Side-chain replacements in an antibody Fv against La-related protein 7

The target is the HTH La-type RNA-binding domain of mouse La-related protein 7: RSRVKQVLADIAKQVDFWFGDANLHKDKFLREQIEKSRDGYVDISLLVSFNKMKKLTTDGKLIARALKSSSVVELDLEGTRIRRKKPLGERPKDE

Starting Fv, with each chain numbered sequentially: VH: QVQLQESGPGLVKPSQTLSLTCSFSGFSLKESLNGVGWIRQPSGKGLEWLAHIGWRDDKDYNPSLKSRLTISKDTSKNQVSLKITSVTAADTAVYFCAHVNENFGEFSYWGQGTLVTVSS VL: DIQMTQSTSSLSASVGDRVTITCRASQSISKSLNWYQQKPGKAVKLLIYYANQLQSGVPSRFSGSGSGTDYTLTISSLQQEDFATYFCQQTDTPSLTFGQGTKLEIK

The two are predicted to dock like this:
Amino acid sequence: RSRVKQVLADIAKQVDFWFGDANLHKDKFLREQIEKSRDGYVDISLLVSFNKMKKLTTDGKLIARALKSSSVVELDLEGTRIRRKKPLGERPKDE
Amino acid sequence: QVQLQESGPGLVKPSQTLSLTCSFSGFSLKESLNGVGWIRQPSGKGLEWLAHIGWRDDKDYNPSLKSRLTISKDTSKNQVSLKITSVTAADTAVYFCAHVNENFGEFSYWGQGTLVTVSS
Amino acid sequence: DIQMTQSTSSLSASVGDRVTITCRASQSISKSLNWYQQKPGKAVKLLIYYANQLQSGVPSRFSGSGSGTDYTLTISSLQQEDFATYFCQQTDTPSLTFGQGTKLEIK
């Protein structure tokens, strides 16, 4: 019945968590992917490579759809990349 | 400094339940990305993944062993436990616990392992 | 289950050699492939994750490559401490599987 709505909510919750300040201070891999980008965007296909996303969906269009209303990230014009709405905070200290 | 240490009985009789504890430091299961997994290695053989548990208490088990395995955590004590029921000689192995990074499921840091022998 | 095959169980080499160890998956695993080093009496060590990402503290002479079903671990100039058994592991599915290992021995 509301299965699609539940999956969309779970995708949005997961992505909002990954791109939140607390996780990015800890997640060196994702932080480096963001820092490589000139405008802070990462491909939605990168999100599909994470194990937690594979358990939810491998459909990038569904991910984009879930994120249209996100308060944490925003889509690019083509709906194939996302970035944080606010600038990345101070980098976590080494180890 | 991430460190993990396995604790187990050494010797277990057939049909009994094998209980293992992983005690760790240098990370917490209160924090994102962190999990702990169990891998075993019978003498002279390769590595076999058993189970892992993440910081949100999400669990995955090796499907061939799932009916016999239970993994649990005590976040406040920095411990993860694994139980294997109805053991046989085939369960004789060195048992490792390891830190799991949620992103790609890699076992980032491992304990030294503890030998468990199943023998009458 | 995805089966991981390391076609060479034992490989002989000398210090200074360039060594390549291969791993093949029974289906595409989309770079969800990790490499580990095991020495007797020591904790297993993660070398490479996500096919080509070097783990912190691992010497740069180690590298990984591959896609789809075929993956390699390369040691550009073998050192005495690199004689060990190497395992690949896929994490593309919840049922994690390892290759059977490749033992790297002194020639």

All structures and binding effects here are computed rather than measured.

Carrying VH L33I/W55Y/N103H, the Fv is predicted to attach about as firmly as the starting template, which stays. VH Ile33 rests against target Lys26 and Asp27 as leucine does, while VH Tyr55 gives up tryptophan's packing on target Phe17. In CDR-H3, VH His103 keeps asparagine's hydrogen bonds to target Asp27 and Asn51 and also reaches Trp18, so gains and losses may cancel.

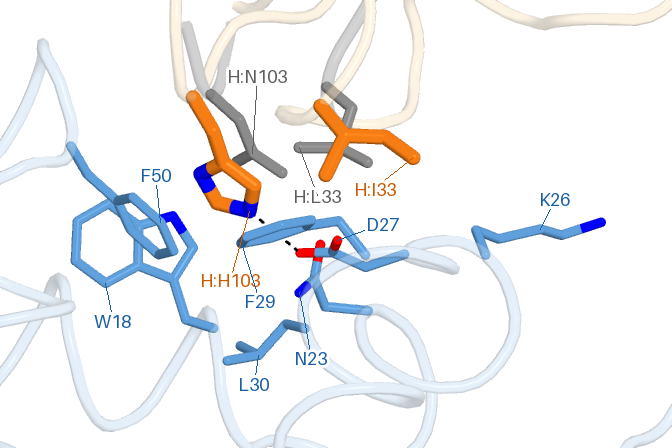
VH N103H and L33I near target Trp18, Lys26 and Asp27, with old side chains gray, new ones orange and target residues blue. Only one of the repeated predictions is pictured each time, with dashes for its possible hydrogen bonds; a bond that most other predictions lack is treated as absent in the text.

The VH E31W/D58E plus VL Q53V change is predicted to hurt binding and is dropped. Tryptophan at VH 31 in CDR-H1 forfeits a salt bridge to target Lys26 and finds no steady partner, and VL Val53 only grazes target Phe29, where glutamine packs. VH Glu58 still pairs with target Lys52, making the other two replacements likelier causes.

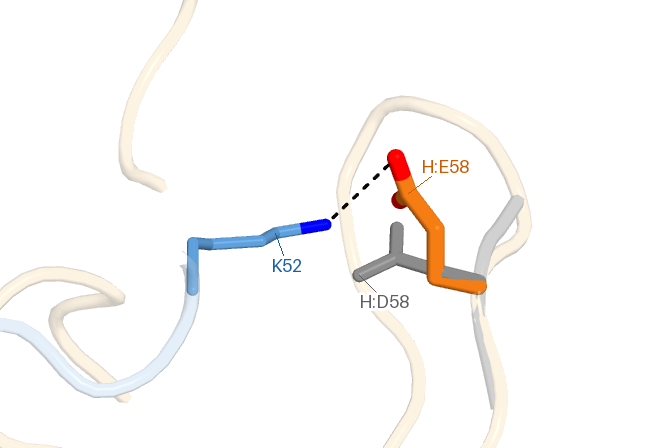
VH D58E beside target Lys52.

Computationally, the design with VH G54H/R56D and VL P94L binds slightly better than the template and replaces it. In CDR-H2, VH Arg56 hardly meets the target, whereas aspartate forms a salt bridge with target Lys52. VL Leu94 in CDR-L3 lies against target Lys55, a contact proline lacks, and VH His54 has no steady partner. Both new contacts suit lysine, with its charged tip and greasy stem, but their contributions can't be separated.

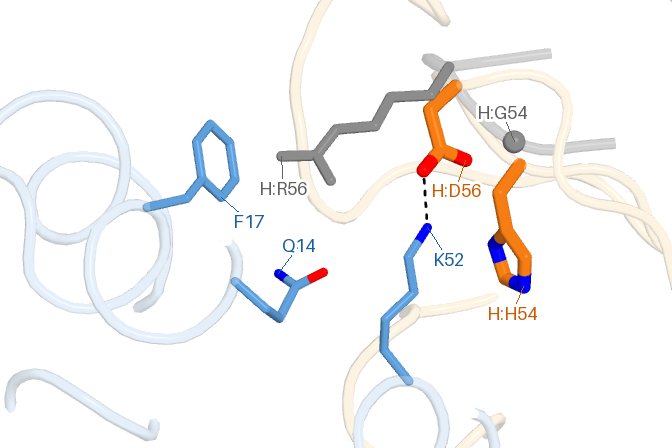
VH R56D and G54H with target Gln14, Phe17 and Lys52.

The VH D58W/K59W/E102W variant falls far short of the template in predicted binding. No reliable complex emerges, so its contacts are unknown. In the template, VH Asp58 pairs with target Lys52 and Lys55, and VH Glu102 with target Lys52. Losing both acids while adding three bulky rings probably spoils the fit to this basic patch.

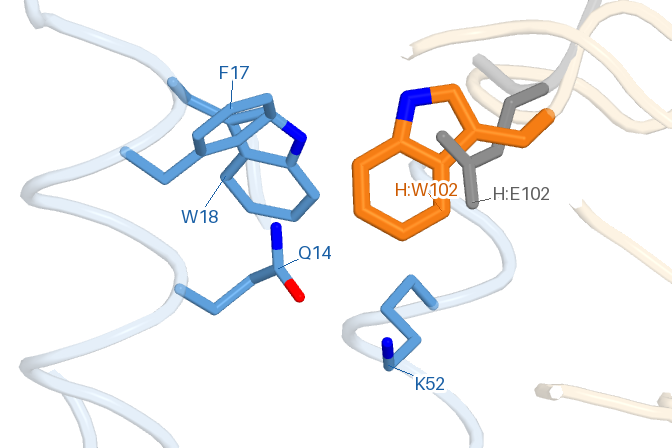
VH E102W with target Phe17, Trp18 and Lys52.

With VH E31D/N103L and VL L94E, the Fv is expected to attach far less firmly. VH Asp31 preserves the salt bridge to target Lys26. VH Leu103 packs against target Phe29 and Phe50, but its nonpolar side chain cannot replace asparagine's hydrogen bond to target Asp27. VL Glu94 only brushes target Lys55, despite the complementary charge. Either the missing bond or the lost leucine packing could explain the drop.

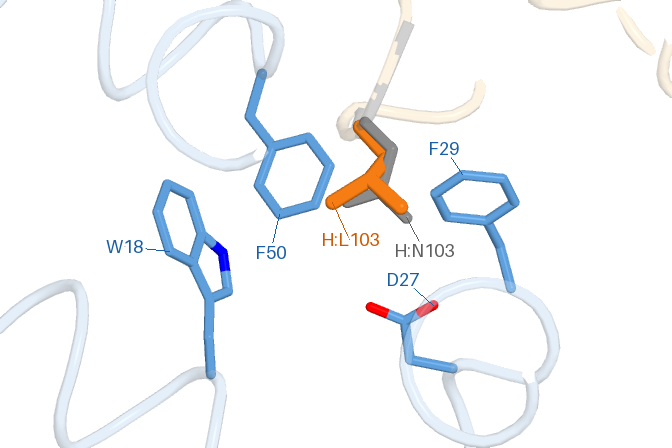
VH N103L among target Asp27, Phe29 and Phe50.

The VH K59D/G105T plus VL T91H change is modelled as neutral for binding, so the template stays. VH Asp59 gains a backbone hydrogen bond to target Lys55, while VH 105 and VL 91 remain marginal contacts. Nearby, VH Asp58 loses its salt bridge to target Lys52, perhaps offsetting the gain.

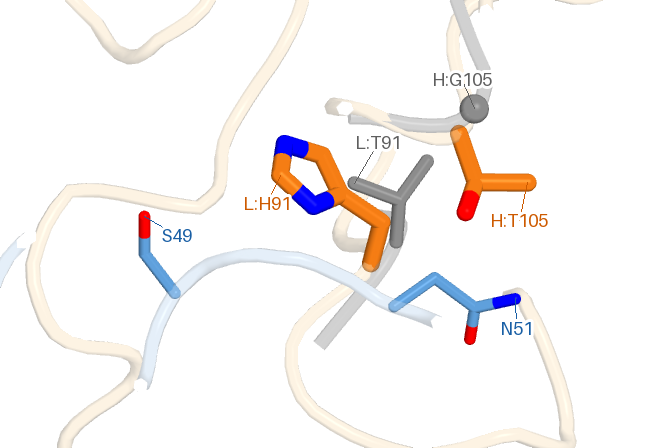
VL T91H and VH G105T near target Ser49 and Asn51.

In the computation, the Fv with VH F104Y/G105Y and VL Y49I binds far less favorably than the template and has no dependable placement. In the template, VH Phe104 sits against target Phe29, Ser49 and Phe50, and framework residue VL Tyr49 also meets target Phe29. An extra hydroxyl and a ring in place of glycine may crowd CDR-H3 against this largely hydrophobic surface.

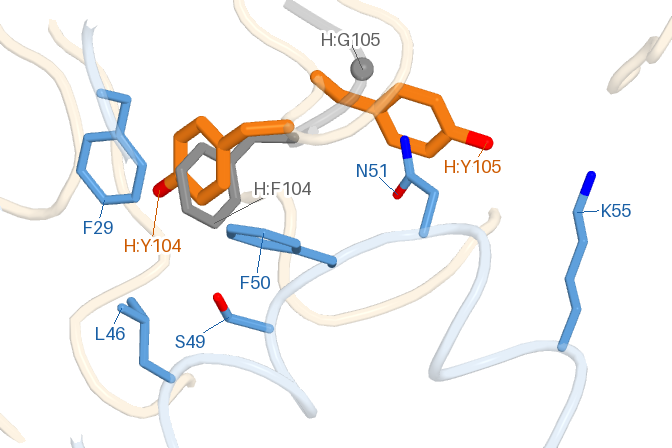
VH F104Y and G105Y with target Phe29, Ser49, Phe50 and Asn51.

The VH F104I/S108I plus VL S95T variant outperforms the template in predicted binding and takes its place. VH Ile104 keeps both target phenylalanines, Phe29 and Phe50, while releasing Ser49. Neither VH 108 nor VL 95 has a steady target contact before or after. Elsewhere, VH Lys59 and Asp60 gain hydrogen bonds to target Lys55 and Asn51, respectively. A smaller side chain at VH 104 may let the loops settle differently, although this design doesn't isolate it.

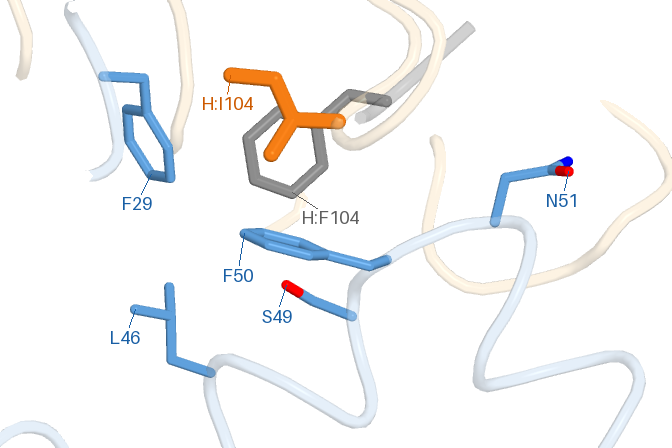
VH F104I beside target Phe29, Ser49 and Phe50.

Carrying VH E102N/I104Y and VL L94Y, the Fv is predicted to hold far less firmly, with no trustworthy bound structure. The replacements remove the VH Glu102 charge facing target Lys52 and put rings where aliphatic side chains meet target Phe29 and Phe50 (VH 104) and target Lys54 and Lys55 (VL 94). Tyrosine at VH 104 again accompanies a large loss, though again alongside other suspects.

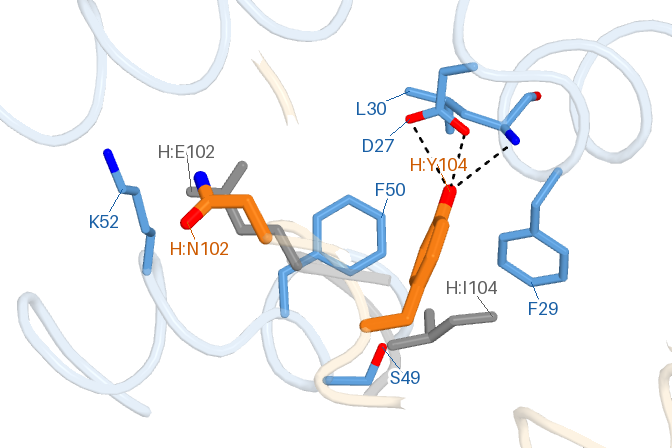
VH I104Y and E102N with target Phe29, Phe50 and Lys52.

The VH I104L plus VL D92Y/T95S change helps predicted binding slightly, making this the template. VH Leu104 covers target Phe29 and Phe50 as isoleucine does, VL Tyr92 skims target Lys54 like the aspartate before it, and the restored VL Ser95 has no steady contact. VL Gln53 regains its packing on target Phe29, but the contacts otherwise offer little explanation.

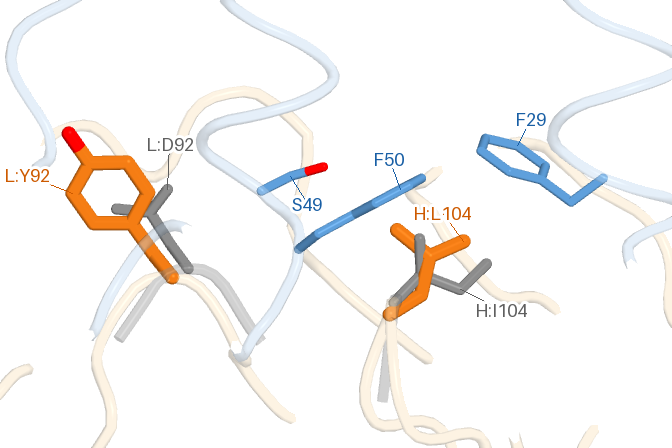
VH I104L and VL D92Y, shown with target Phe29, Ser49 and Phe50.

Computationally, the design with VH W55Y/I108D and VL Q53N binds comparably to the template and isn't kept. VH Trp55 has no steady target contact in this template, and tyrosine only grazes target Lys52. VH 108 stays out of the interface, and VL Asn53 meets target Phe29 as glutamine does. These positions appear fairly tolerant.

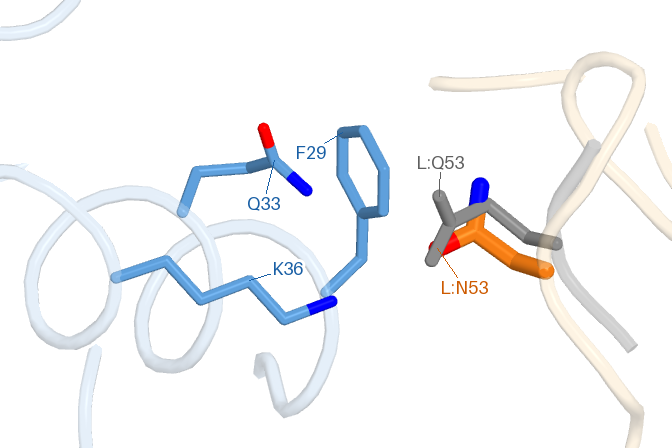
VL Q53N near target Phe29, Gln33 and Lys36.

The VH E102D/N103H/L104I variant's modelled binding greatly underperforms the template's. VH Asp102, one methylene shorter than glutamate, loses the salt bridge to target Lys52. VH His103 retains the hydrogen bonds to target Asp27 and Asn51, and VH Ile104 still meets both target phenylalanines. Since those two residues are tolerated in earlier designs, the shortened acid is the likeliest cause.

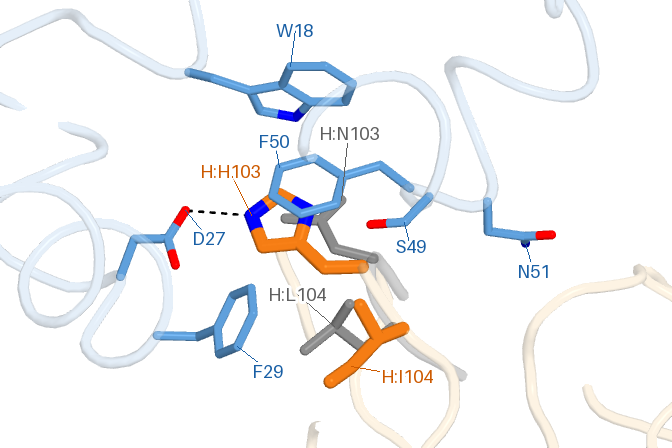
VH N103H and L104I among target Trp18, Asp27, Phe29 and Phe50.

With VH H54Y/L104F and VL Q53N, the Fv is expected to attach much less firmly. VH His54 packs against target Asn51 in this template, and tyrosine loses that contact, while the VH Asp60 hydrogen bond to the same residue also disappears. VH Phe104 reaches target Ser49 again, and VL Asn53 stays on target Phe29. The larger rings may together shift CDR-H2 away from its partners.

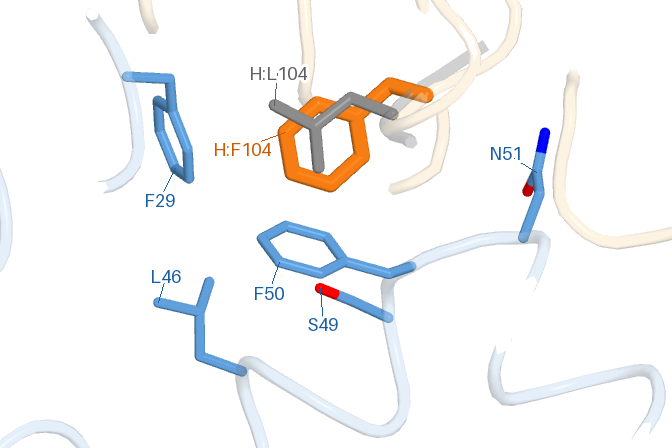
VH L104F beside target Phe29, Ser49 and Phe50.

The VH D58W/K59W/N103W change severely hurts predicted binding and leaves no credible complex to inspect. It removes the VH Asp58 carboxylate that pairs with target Lys52 and Lys55, and the VH Asn103 amide that bonds to target Asp27. As with the earlier triple tryptophan design, lost polar pairing and excess bulk are both plausible causes.

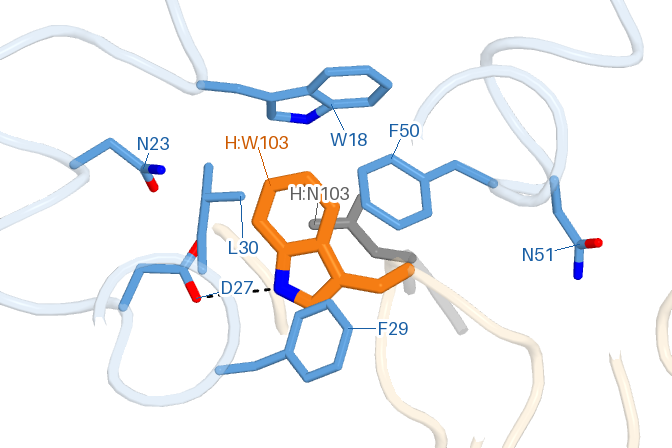
VH N103W with target Trp18, Asp27, Phe50 and Asn51.

The best design overall, predicted to bind far better than the start, carries VH G54H/R56D/F104L/S108I and VL D92Y/P94L: VH: QVQLQESGPGLVKPSQTLSLTCSFSGFSLKESLNGVGWIRQPSGKGLEWLAHIHWDDDKDYNPSLKSRLTISKDTSKNQVSLKITSVTAADTAVYFCAHVNENLGEFIYWGQGTLVTVSS VL: DIQMTQSTSSLSASVGDRVTITCRASQSISKSLNWYQQKPGKAVKLLIYYANQLQSGVPSRFSGSGSGTDYTLTISSLQQEDFATYFCQQTYTLSLTFGQGTKLEIK

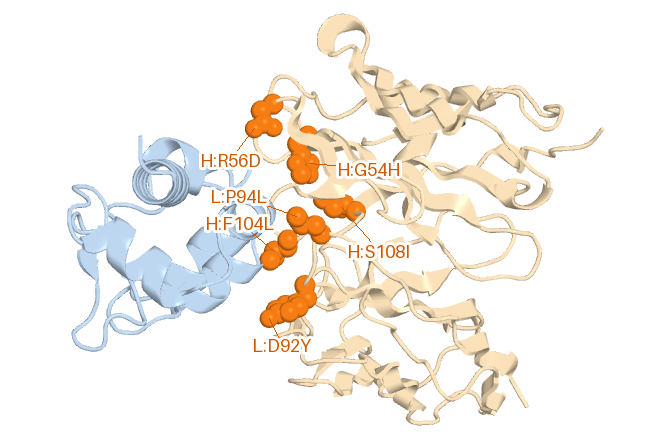
The final complex, with the target pale blue, the Fv pale orange and side chains that differ from the start as orange spheres.

Against this target, the predictions favor acids at VH 56, 58, 60 and 102 facing target Lys52 and Lys55, apparently with glutamate's full reach at VH 102. They favor a hydrogen-bonding side chain such as asparagine at VH 103 for target Asp27, and leucine or isoleucine at VH 104 for target Phe29 and Phe50. Supporting packing comes from VH Leu33 on target Lys26 and Asp27, VH His54 on target Asn51, VL Leu94 on target Lys54 and Lys55, and VL Tyr49, Tyr50 and Gln53 around target Phe29.

Because every design changes three positions at once, these preferences are inferences. Within that limit, the predictions argue against swapping the paired acids for tryptophan, making VH 103 nonpolar or very large, and putting tyrosine at VH 104.